Designing an antibody Fv against a phage WYL domain protein

Target, a WYL domain containing protein from an uncultured Caudovirales phage: MNPIQLTKNEDNTYTVTYFGKEVGHICKIRYLQTRDRGFRVMSVHGEIAYARNLELAQSVLMGMYH

Starting Fv, with heavy (HC) and light (LC) chains each numbered sequentially: VH: QVQLKESGPGLVAPSQSLSITCTVSGFSLTSYDVHWVRQPPGKGLEWLGVISKSGETAYNSALMSRLSINRDNSKSQVFLKLNSLQTDDTAIYYCARARTDSDWTFEYWGQGTLVTVSA VL: DIQMTQSPASLSASVGETVTITCRASENIDDDLAWYQHKQGKSPQLLVYNADLLAEGVPSRFSGSGSGTQFSLKINSLQPEDFGSYYCQHDYRSPLTFGGGTKLEIK

Predicted structure:
Amino acid sequence: MNPIQLTKNEDNTYTVTYFGKEVGHICKIRYLQTRDRGFRVMSVHGEIAYARNLELAQSVLMGMYH
Amino acid sequence: QVQLKESGPGLVAPSQSLSITCTVSGFSLTSYDVHWVRQPPGKGLEWLGVISKSGETAYNSALMSRLSINRDNSKSQVFLKLNSLQTDDTAIYYCARARTDSDWTFEYWGQGTLVTVSA
Amino acid sequence: DIQMTQSPASLSASVGETVTITCRASENIDDDLAWYQHKQGKSPQLLVYNADLLAEGVPSRFSGSGSGTQFSLKINSLQPEDFGSYYCQHDYRSPLTFGGGTKLEIK
């Protein structure tokens, strides 16, 4: 099935697993000036990146993971 | 503990300006975005605009030429002004606080204030 | 602007029935979708946020689902206090928009 799974948390974050193993988190953000939706992505290794939508956020996280 | 309360004029004539004050308590205006929403009689909810925690504003595109939102952080007040009133601006006006600083879903609402625009 | 299309516009059902209300976004909004209940004479009440998370104090007979452009609110075992209007709303980007609403009448 889909190897990437997201678990929604009440604090506007998602815990991301790949084949059941946690690979990082995605946090919903809103940019200060434009108030646009964005996503802060953090791998389990502490690497941080940003994406503009949830689908891209998942791709970015998987790229940082490996 | 979070509360919002709208205070408005009740009855206003067409072509005049509407001013409504939202007084908040239980949170700082510098920590949360505050939104305005209205409901015309017998119709649905309509988002009017927002003033962000940093003081930036955004408006409903259909109203942006007539609408302004301002605040006074020291008085915990947010102000809505709508110019050039028409009878279809009759509505219950609400202020609402976003659920979190990254969400624009509204967990806390004022009780609303009815504004009637009539000659 | 993102248009939110809600259906049905009105709905009658009996106590104990299960009802479903739908909401379609004109473009992808991920899961940035909320549901509100609005009873006449009251302020709106948040029911669901992030498409499927229940707001604090909301009975578990309410549930949301969907992502992307298609969303639903389900009310199991309808109670007399559930009558009123229901609205979906996106918070994907400015400006925010609400669906046109669904008036739920209890038979």

All structures and effects here come from comparing computed models, not from measurement.

Q: The starting design is the first reference. HC D103 (CDR-H3) grazes target N12 and R37, LC D30 (CDR-L1) holds target L54, LC N50 (CDR-L2) hydrogen-bonds to target K8, N12 and K28, and LC D91 (CDR-L3) forms salt bridges with target R30 and R37. Would HC D103E with LC D30Y, N50D and D91S make the binder better?

A: Probably not; it looks far worse. The mutant cannot be placed reliably on the target. Losing an acid that serves two arginines is one plausible cause.

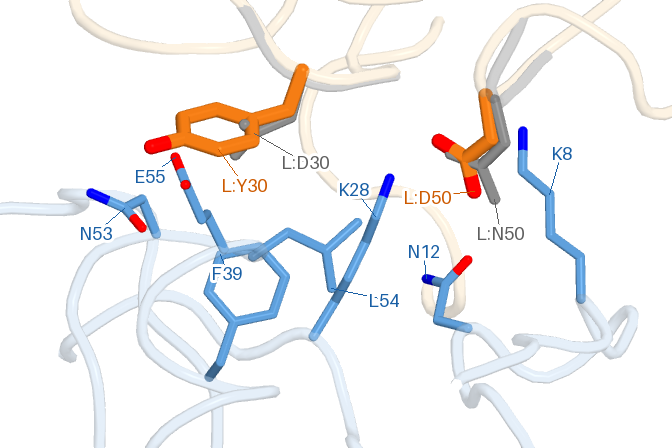
LC N50D and D30Y near target K8, K28 and L54, with old side chains gray, new ones orange and target residues blue. In every panel, a dashed line is a polar contact in that particular model; only those that persist from model to model count as bonds in the text.

Q: HC R99 (CDR-H3) hydrogen-bonds to target N12, LC D32 (CDR-L1) pairs with target K28 and R37, and LC A51 (CDR-L2) brushes target K8. Should HC R99Y with LC D32E and A51K be considered a gain-of-binding mutant?

A: No, it is predicted to lose much binding. No dependable pose emerges. Glutamate keeps the charge but may overreach, and the new lysine may repel target K8.

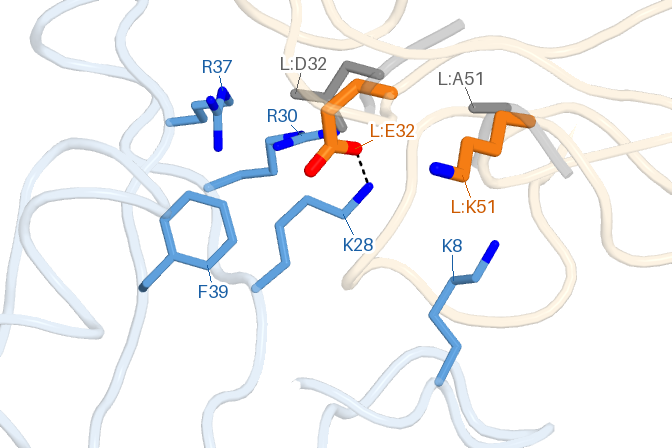
LC D32E and A51K near target K8, K28 and R37.

Q: HC A58 (CDR-H2) has no lasting contact, HC D103 grazes target N12 and R37, and LC N50 bonds to target K8, N12 and K28. How does predicted affinity change with HC A58W and D103T plus LC N50Q?

A: It rises, and this mutant becomes the reference. HC W58 lies against target R35 and hydrogen-bonds to the target Q33 backbone. HC T103 bonds to target N12, replacing bonds from HC R99 and S102, while LC Q50 keeps target K8 and N12. An aromatic face suits arginine's flat end, so the tryptophan may help, though no replacement is tested alone.

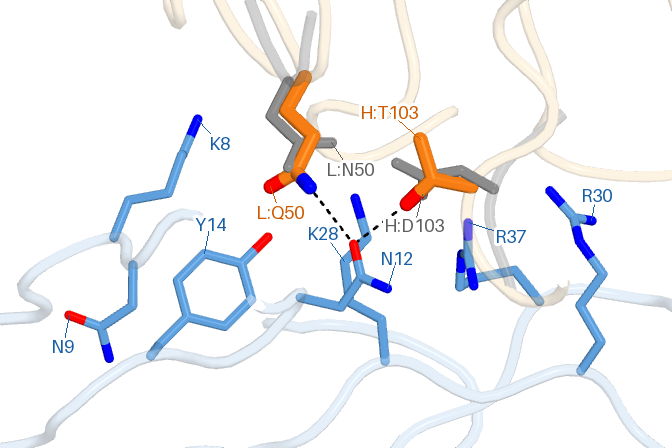
LC N50Q and HC D103T near target K8, N12 and K28.

Q: In CDR-H3, HC D101 makes a backbone hydrogen bond with target R35, and HC S102 bonds to target K28, R30 and R37. LC D32 pairs with target K28 and R37. Do HC D101Q and S102D with LC D32G improve, impair or maintain binding?

A: They likely impair it severely. LC G32 loses both salt bridges, LC D91 loses its bridge to target R30, and HC Q101 only skims target R35. HC D102 keeps just backbone bonds. A new bridge from HC D33 to target R35 apparently cannot compensate.

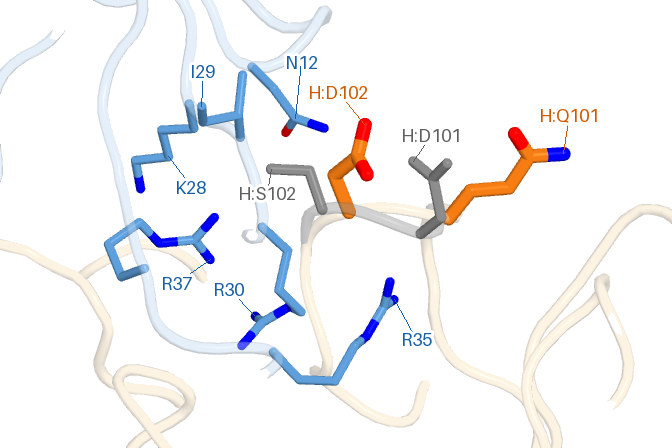
HC S102D and D101Q near target R30, R35 and R37.

Q: HC W58 covers target R35, LC D32 bridges target K28 and R37, and LC Y92 (CDR-L3) holds target R37 by backbone bonding and packing. With HC W58L plus LC D32W and Y92S, does the binder become less sticky?

A: Yes, far less sticky in the prediction. The pose shifts, HC L58 loses contact, and LC W32 merely brushes target I29 and R37. LC S92 and D30 bond to target R37, but CDR-H3 loses backbone bonds. Removing an acid and two aromatic contacts probably unseats the Fv.

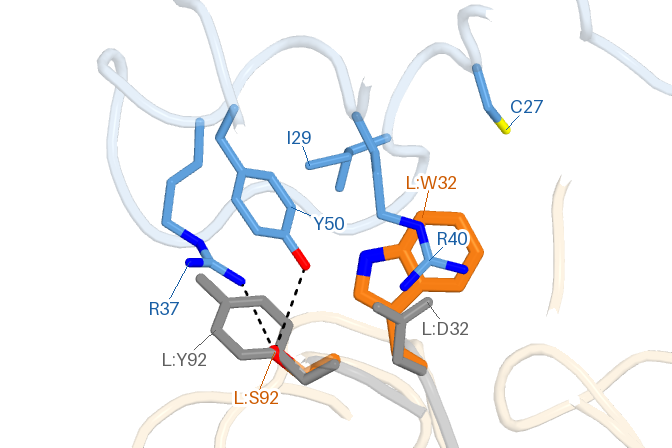
LC Y92S and D32W near target I29 and R37.

Q: HC T103 bonds to target N12, framework residue LC Y49 grazes target E10, and LC D91 pairs with target R30 and R37. What is the expected outcome of HC T103I with LC Y49I and D91S?

A: Probably greatly diminished binding. The model finds no convincing arrangement. LC D91S recurs from the first mutant, strengthening the suspicion that these arginines need a negative partner.

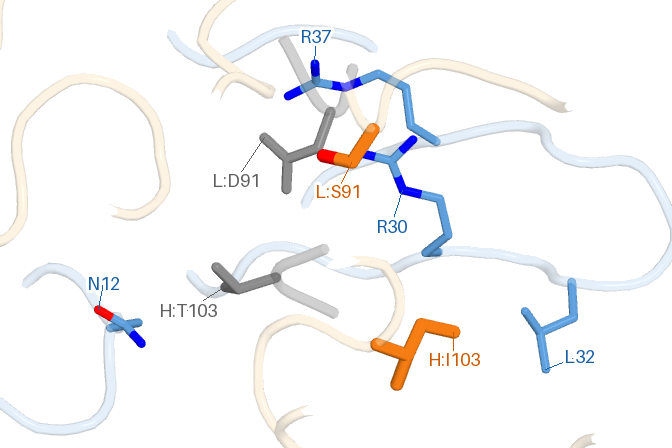
LC D91S and HC T103I near target N12, R30 and R37.

Q: LC D31 (CDR-L1) pairs with target K8 and K28 and bonds to target Y14. In CDR-L2, LC D52 also pairs with target K8, and LC L53 rests against it. Would LC D31T, D52L and L53V make the binder better?

A: Probably not; it looks far worse. Its placement is uncertain. Removing both acids around target K8 may leave that lysine's charge unbalanced.

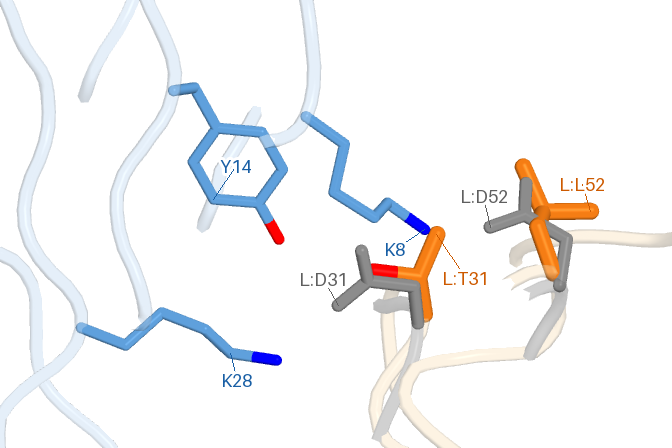
LC D31T and D52L near target K8, Y14 and K28.

Q: HC S102 bonds to target K28, R30 and R37, LC D91 bridges those two arginines, and LC Y92 holds target R37. Is HC S102I with LC D91F and Y92L a gain-of-binding mutant?

A: No, it is predicted to lose binding. HC I102 nestles against target N12, K28, I29 and R30, and LC L92 still leans on target R37. LC F91 keeps only a backbone bond to target R30, so the added packing probably fails to repay the lost salt bridges.

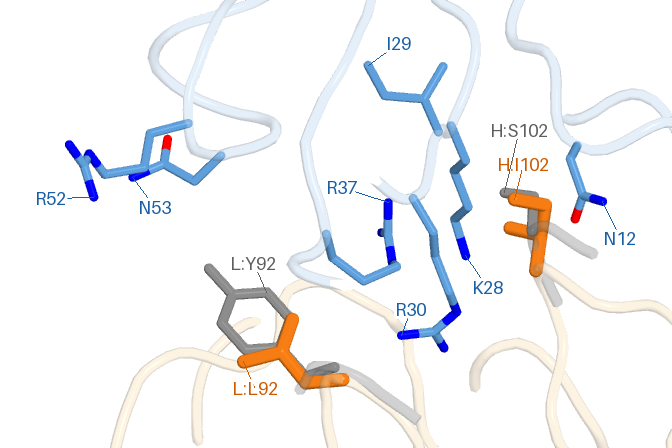
HC S102I and LC Y92L near target I29, R30 and R37.

Q: HC W58 covers target R35, HC T100 (CDR-H3) bonds to target N12, LC D30 fits against target F39, N53 and L54, and LC D31 engages target K8, Y14 and K28. What happens to predicted affinity with HC W58F and T100I plus LC D30E and D31Q?

A: It falls sharply. Without a trustworthy pose, the cause cannot be traced to any one replacement.

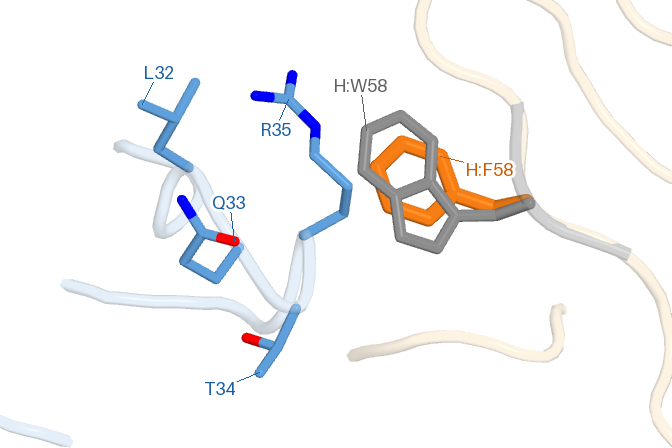
HC W58F near target Q33 and R35.

Q: HC D101 bonds to target R35, HC S102 bonds to target K28, R30 and R37, LC Y49 grazes target E10, and LC L53 touches target K8. Do HC D101G and S102P with LC Y49R and L53F improve, impair or maintain binding?

A: They likely improve it, giving a new reference. LC R49 forms a salt bridge with target E10, and LC F53 spreads across target K8, N9 and E10. HC P102 fits against target N12, K28 and I29 while keeping backbone bonds to target R30 and R37. These gains seem to outweigh the lost contact at HC G101 and two lost bonds to target N12.

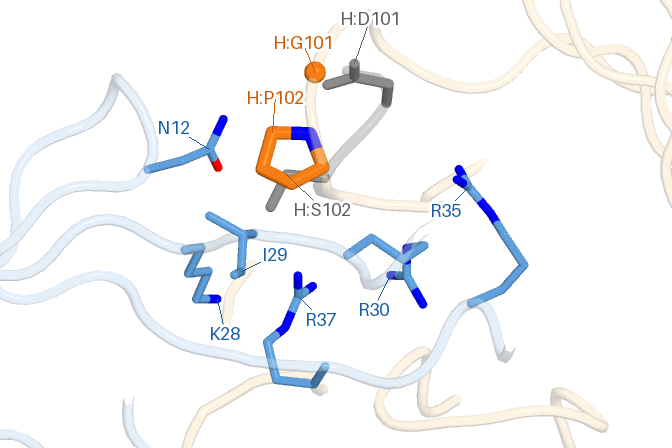
HC S102P and D101G near target N12, K28, I29 and R35.

Q: HC T103 now only skims target N12, K28, R30 and R37. LC N28 (CDR-L1) brushes target N53, and LC D31 engages target K8, Y14 and K28. With HC T103E plus LC N28L and D31G, does the binder become less sticky?

A: No, it is predicted to be about equally sticky, so the reference stays. LC L28 and G31 make no lasting contact, but HC E103 bonds to target N12, and LC R49 and Q50 bond to the target E10 backbone. LC D31 appears dispensable here, perhaps because LC D52 and D32 still serve the two lysines.

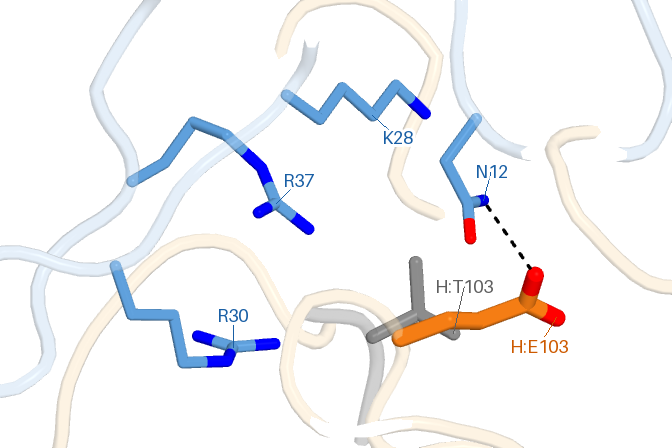
HC T103E near target N12, K28, R30 and R37.

Q: HC P102 fits against target N12, K28 and I29, HC T103 makes glancing contacts, and LC R93 (CDR-L3) rests on target D36. What is the expected outcome of HC P102L and T103A with LC R93H?

A: Probably diminished binding. HC L102 keeps the backbone bonds but packs against target I29 alone, and HC A103 stays marginal. LC H93 adds a hydrogen bond to target D36. Proline's compact ring may fit better or steady the loop.

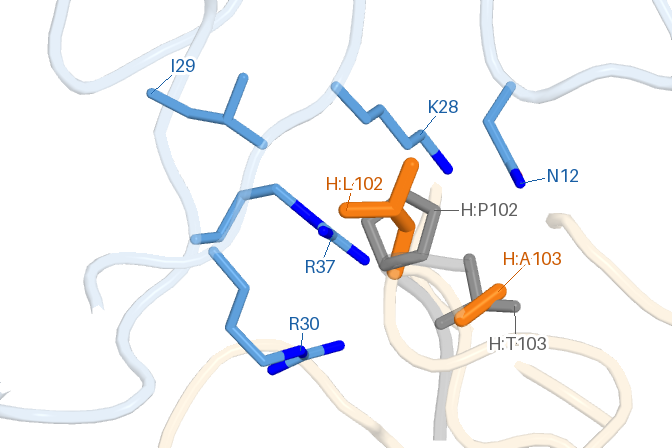
HC P102L and T103A near target N12, K28 and I29.

Q: HC S52 (CDR-H2) has no lasting contact, HC T100 grazes target N12, and LC S94 (CDR-L3) grazes target D36. Would HC S52Q and T100K with LC S94G make the binder better?

A: Probably, yes, and this mutant becomes the reference. The longer HC Q52 reaches target R35 with a hydrogen bond, the most visible candidate for the gain. HC K100 has no stable contact and LC G94 stays peripheral, so contacts do not explain any part they play.

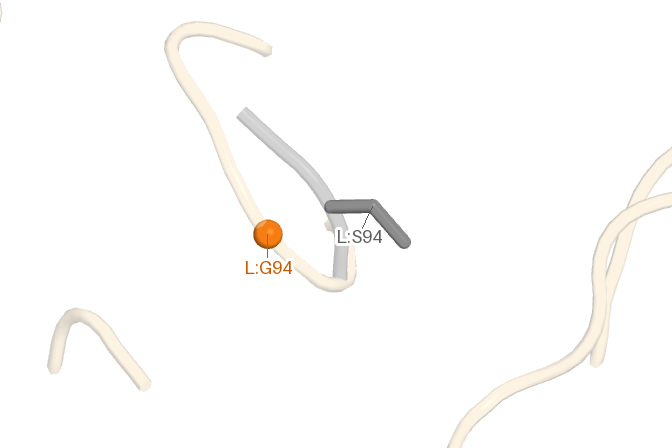
LC S94G, with no target residue close enough to be drawn.

Q: HC T103 skims target N12 and its neighbours, LC D30 fits against target F39, N53 and L54, LC R49 pairs with target E10, and LC A51 brushes target K8. Is HC T103S with LC D30N, R49Y and A51Y a gain-of-binding mutant?

A: No, a large loss is predicted. LC N30 retains only packing on target L54, and HC S103 stays marginal. LC Y49 gives up the salt bridge, and although LC Y51 leans on target K8, LC D31 loses its bridge to that lysine. Weaker charge pairing is a plausible explanation.

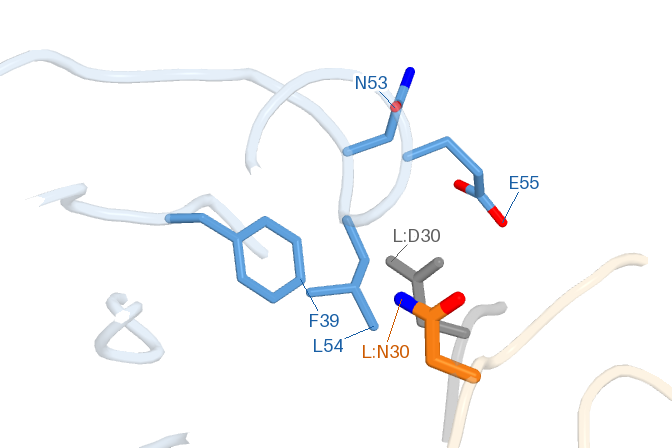
LC D30N near target F39, N53 and L54.

Q: HC Q52 bonds to target R35, LC D32 bridges target K28 and R37, and LC F53 covers target K8, N9 and E10. How does predicted affinity respond to HC Q52T with LC D32S and F53L?

A: It falls steeply. The Fv docks differently, with HC T52 at target V44 and H45, LC S32 near target R40 and Y50, and LC L53 on target R30. Weakening three separate anchors probably releases the original pose.

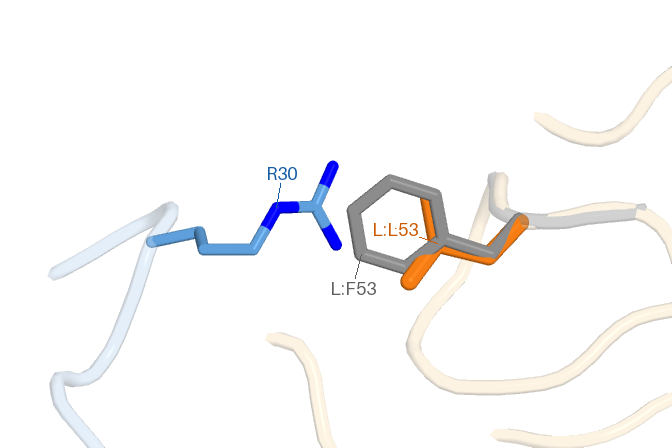
LC F53L near target R30.

Q: HC W58 covers target R35, LC D30 holds target F39, N53 and L54, and LC R93 rests on target D36. Do HC W58Q with LC D30Y and R93N improve, impair or maintain binding?

A: They likely impair it. HC Q58 and LC N93 keep their partners, while LC Y30 moves toward target E55 and loses its bond to the target L54 backbone. LC Y92 loses its backbone bond with target R37, and HC W104 (CDR-H3) leaves target R30, suggesting a looser central fit.

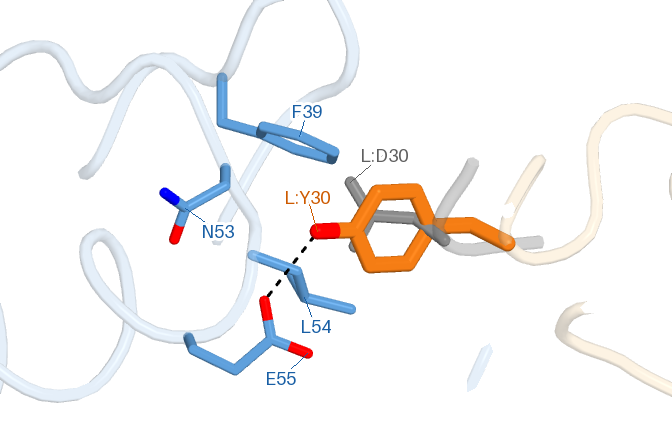
LC D30Y near target L54 and E55.

The best design is the last reference, predicted to bind far better than the start. It carries HC S52Q, A58W, T100K, D101G, S102P and D103T, with LC Y49R, N50Q, L53F and S94G.

Final sequence: VH: QVQLKESGPGLVAPSQSLSITCTVSGFSLTSYDVHWVRQPPGKGLEWLGVIQKSGETWYNSALMSRLSINRDNSKSQVFLKLNSLQTDDTAIYYCARARKGPTWTFEYWGQGTLVTVSA VL: DIQMTQSPASLSASVGETVTITCRASENIDDDLAWYQHKQGKSPQLLVRQADFLAEGVPSRFSGSGSGTQFSLKINSLQPEDFGSYYCQHDYRGPLTFGGGTKLEIK

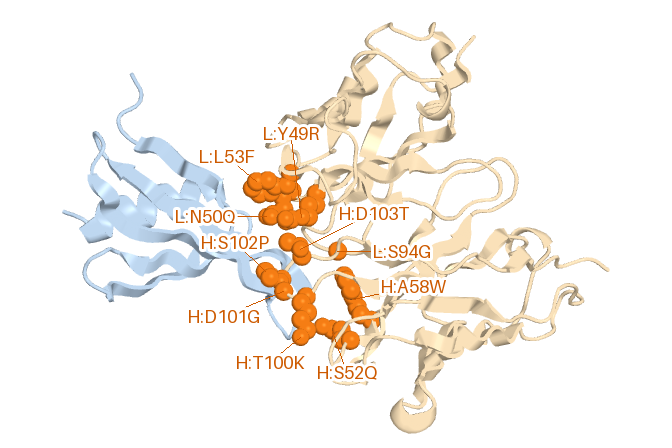
The final complex, with the target pale blue, the binder pale orange and changed side chains as orange spheres.

The predictions favor a binder that meets this target's lysines and arginines with acids, though replacements always came in groups and individual roles remain inferences. Aspartates at LC 32 and 91 pair with target K28, R30 and R37, and aspartate at LC 30 fits beside target L54. Every mutant replacing one of these fared worse. Target K8 seems to need at least one acid, from LC 31 or 52, while target E10 suits arginine at LC 49.

Around these charges, the models favor aromatic side chains: HC W58 and W104 on target R35, LC Y92 on target R37, and LC F53 across target K8 to E10. Compact HC P102 fits beside target I29, and HC Q52 offers target R35 a hydrogen bond. Avoid replacing the central aspartates, even with glutamate or asparagine, removing both acids near target K8, or putting a branched hydrophobic side chain at HC 102.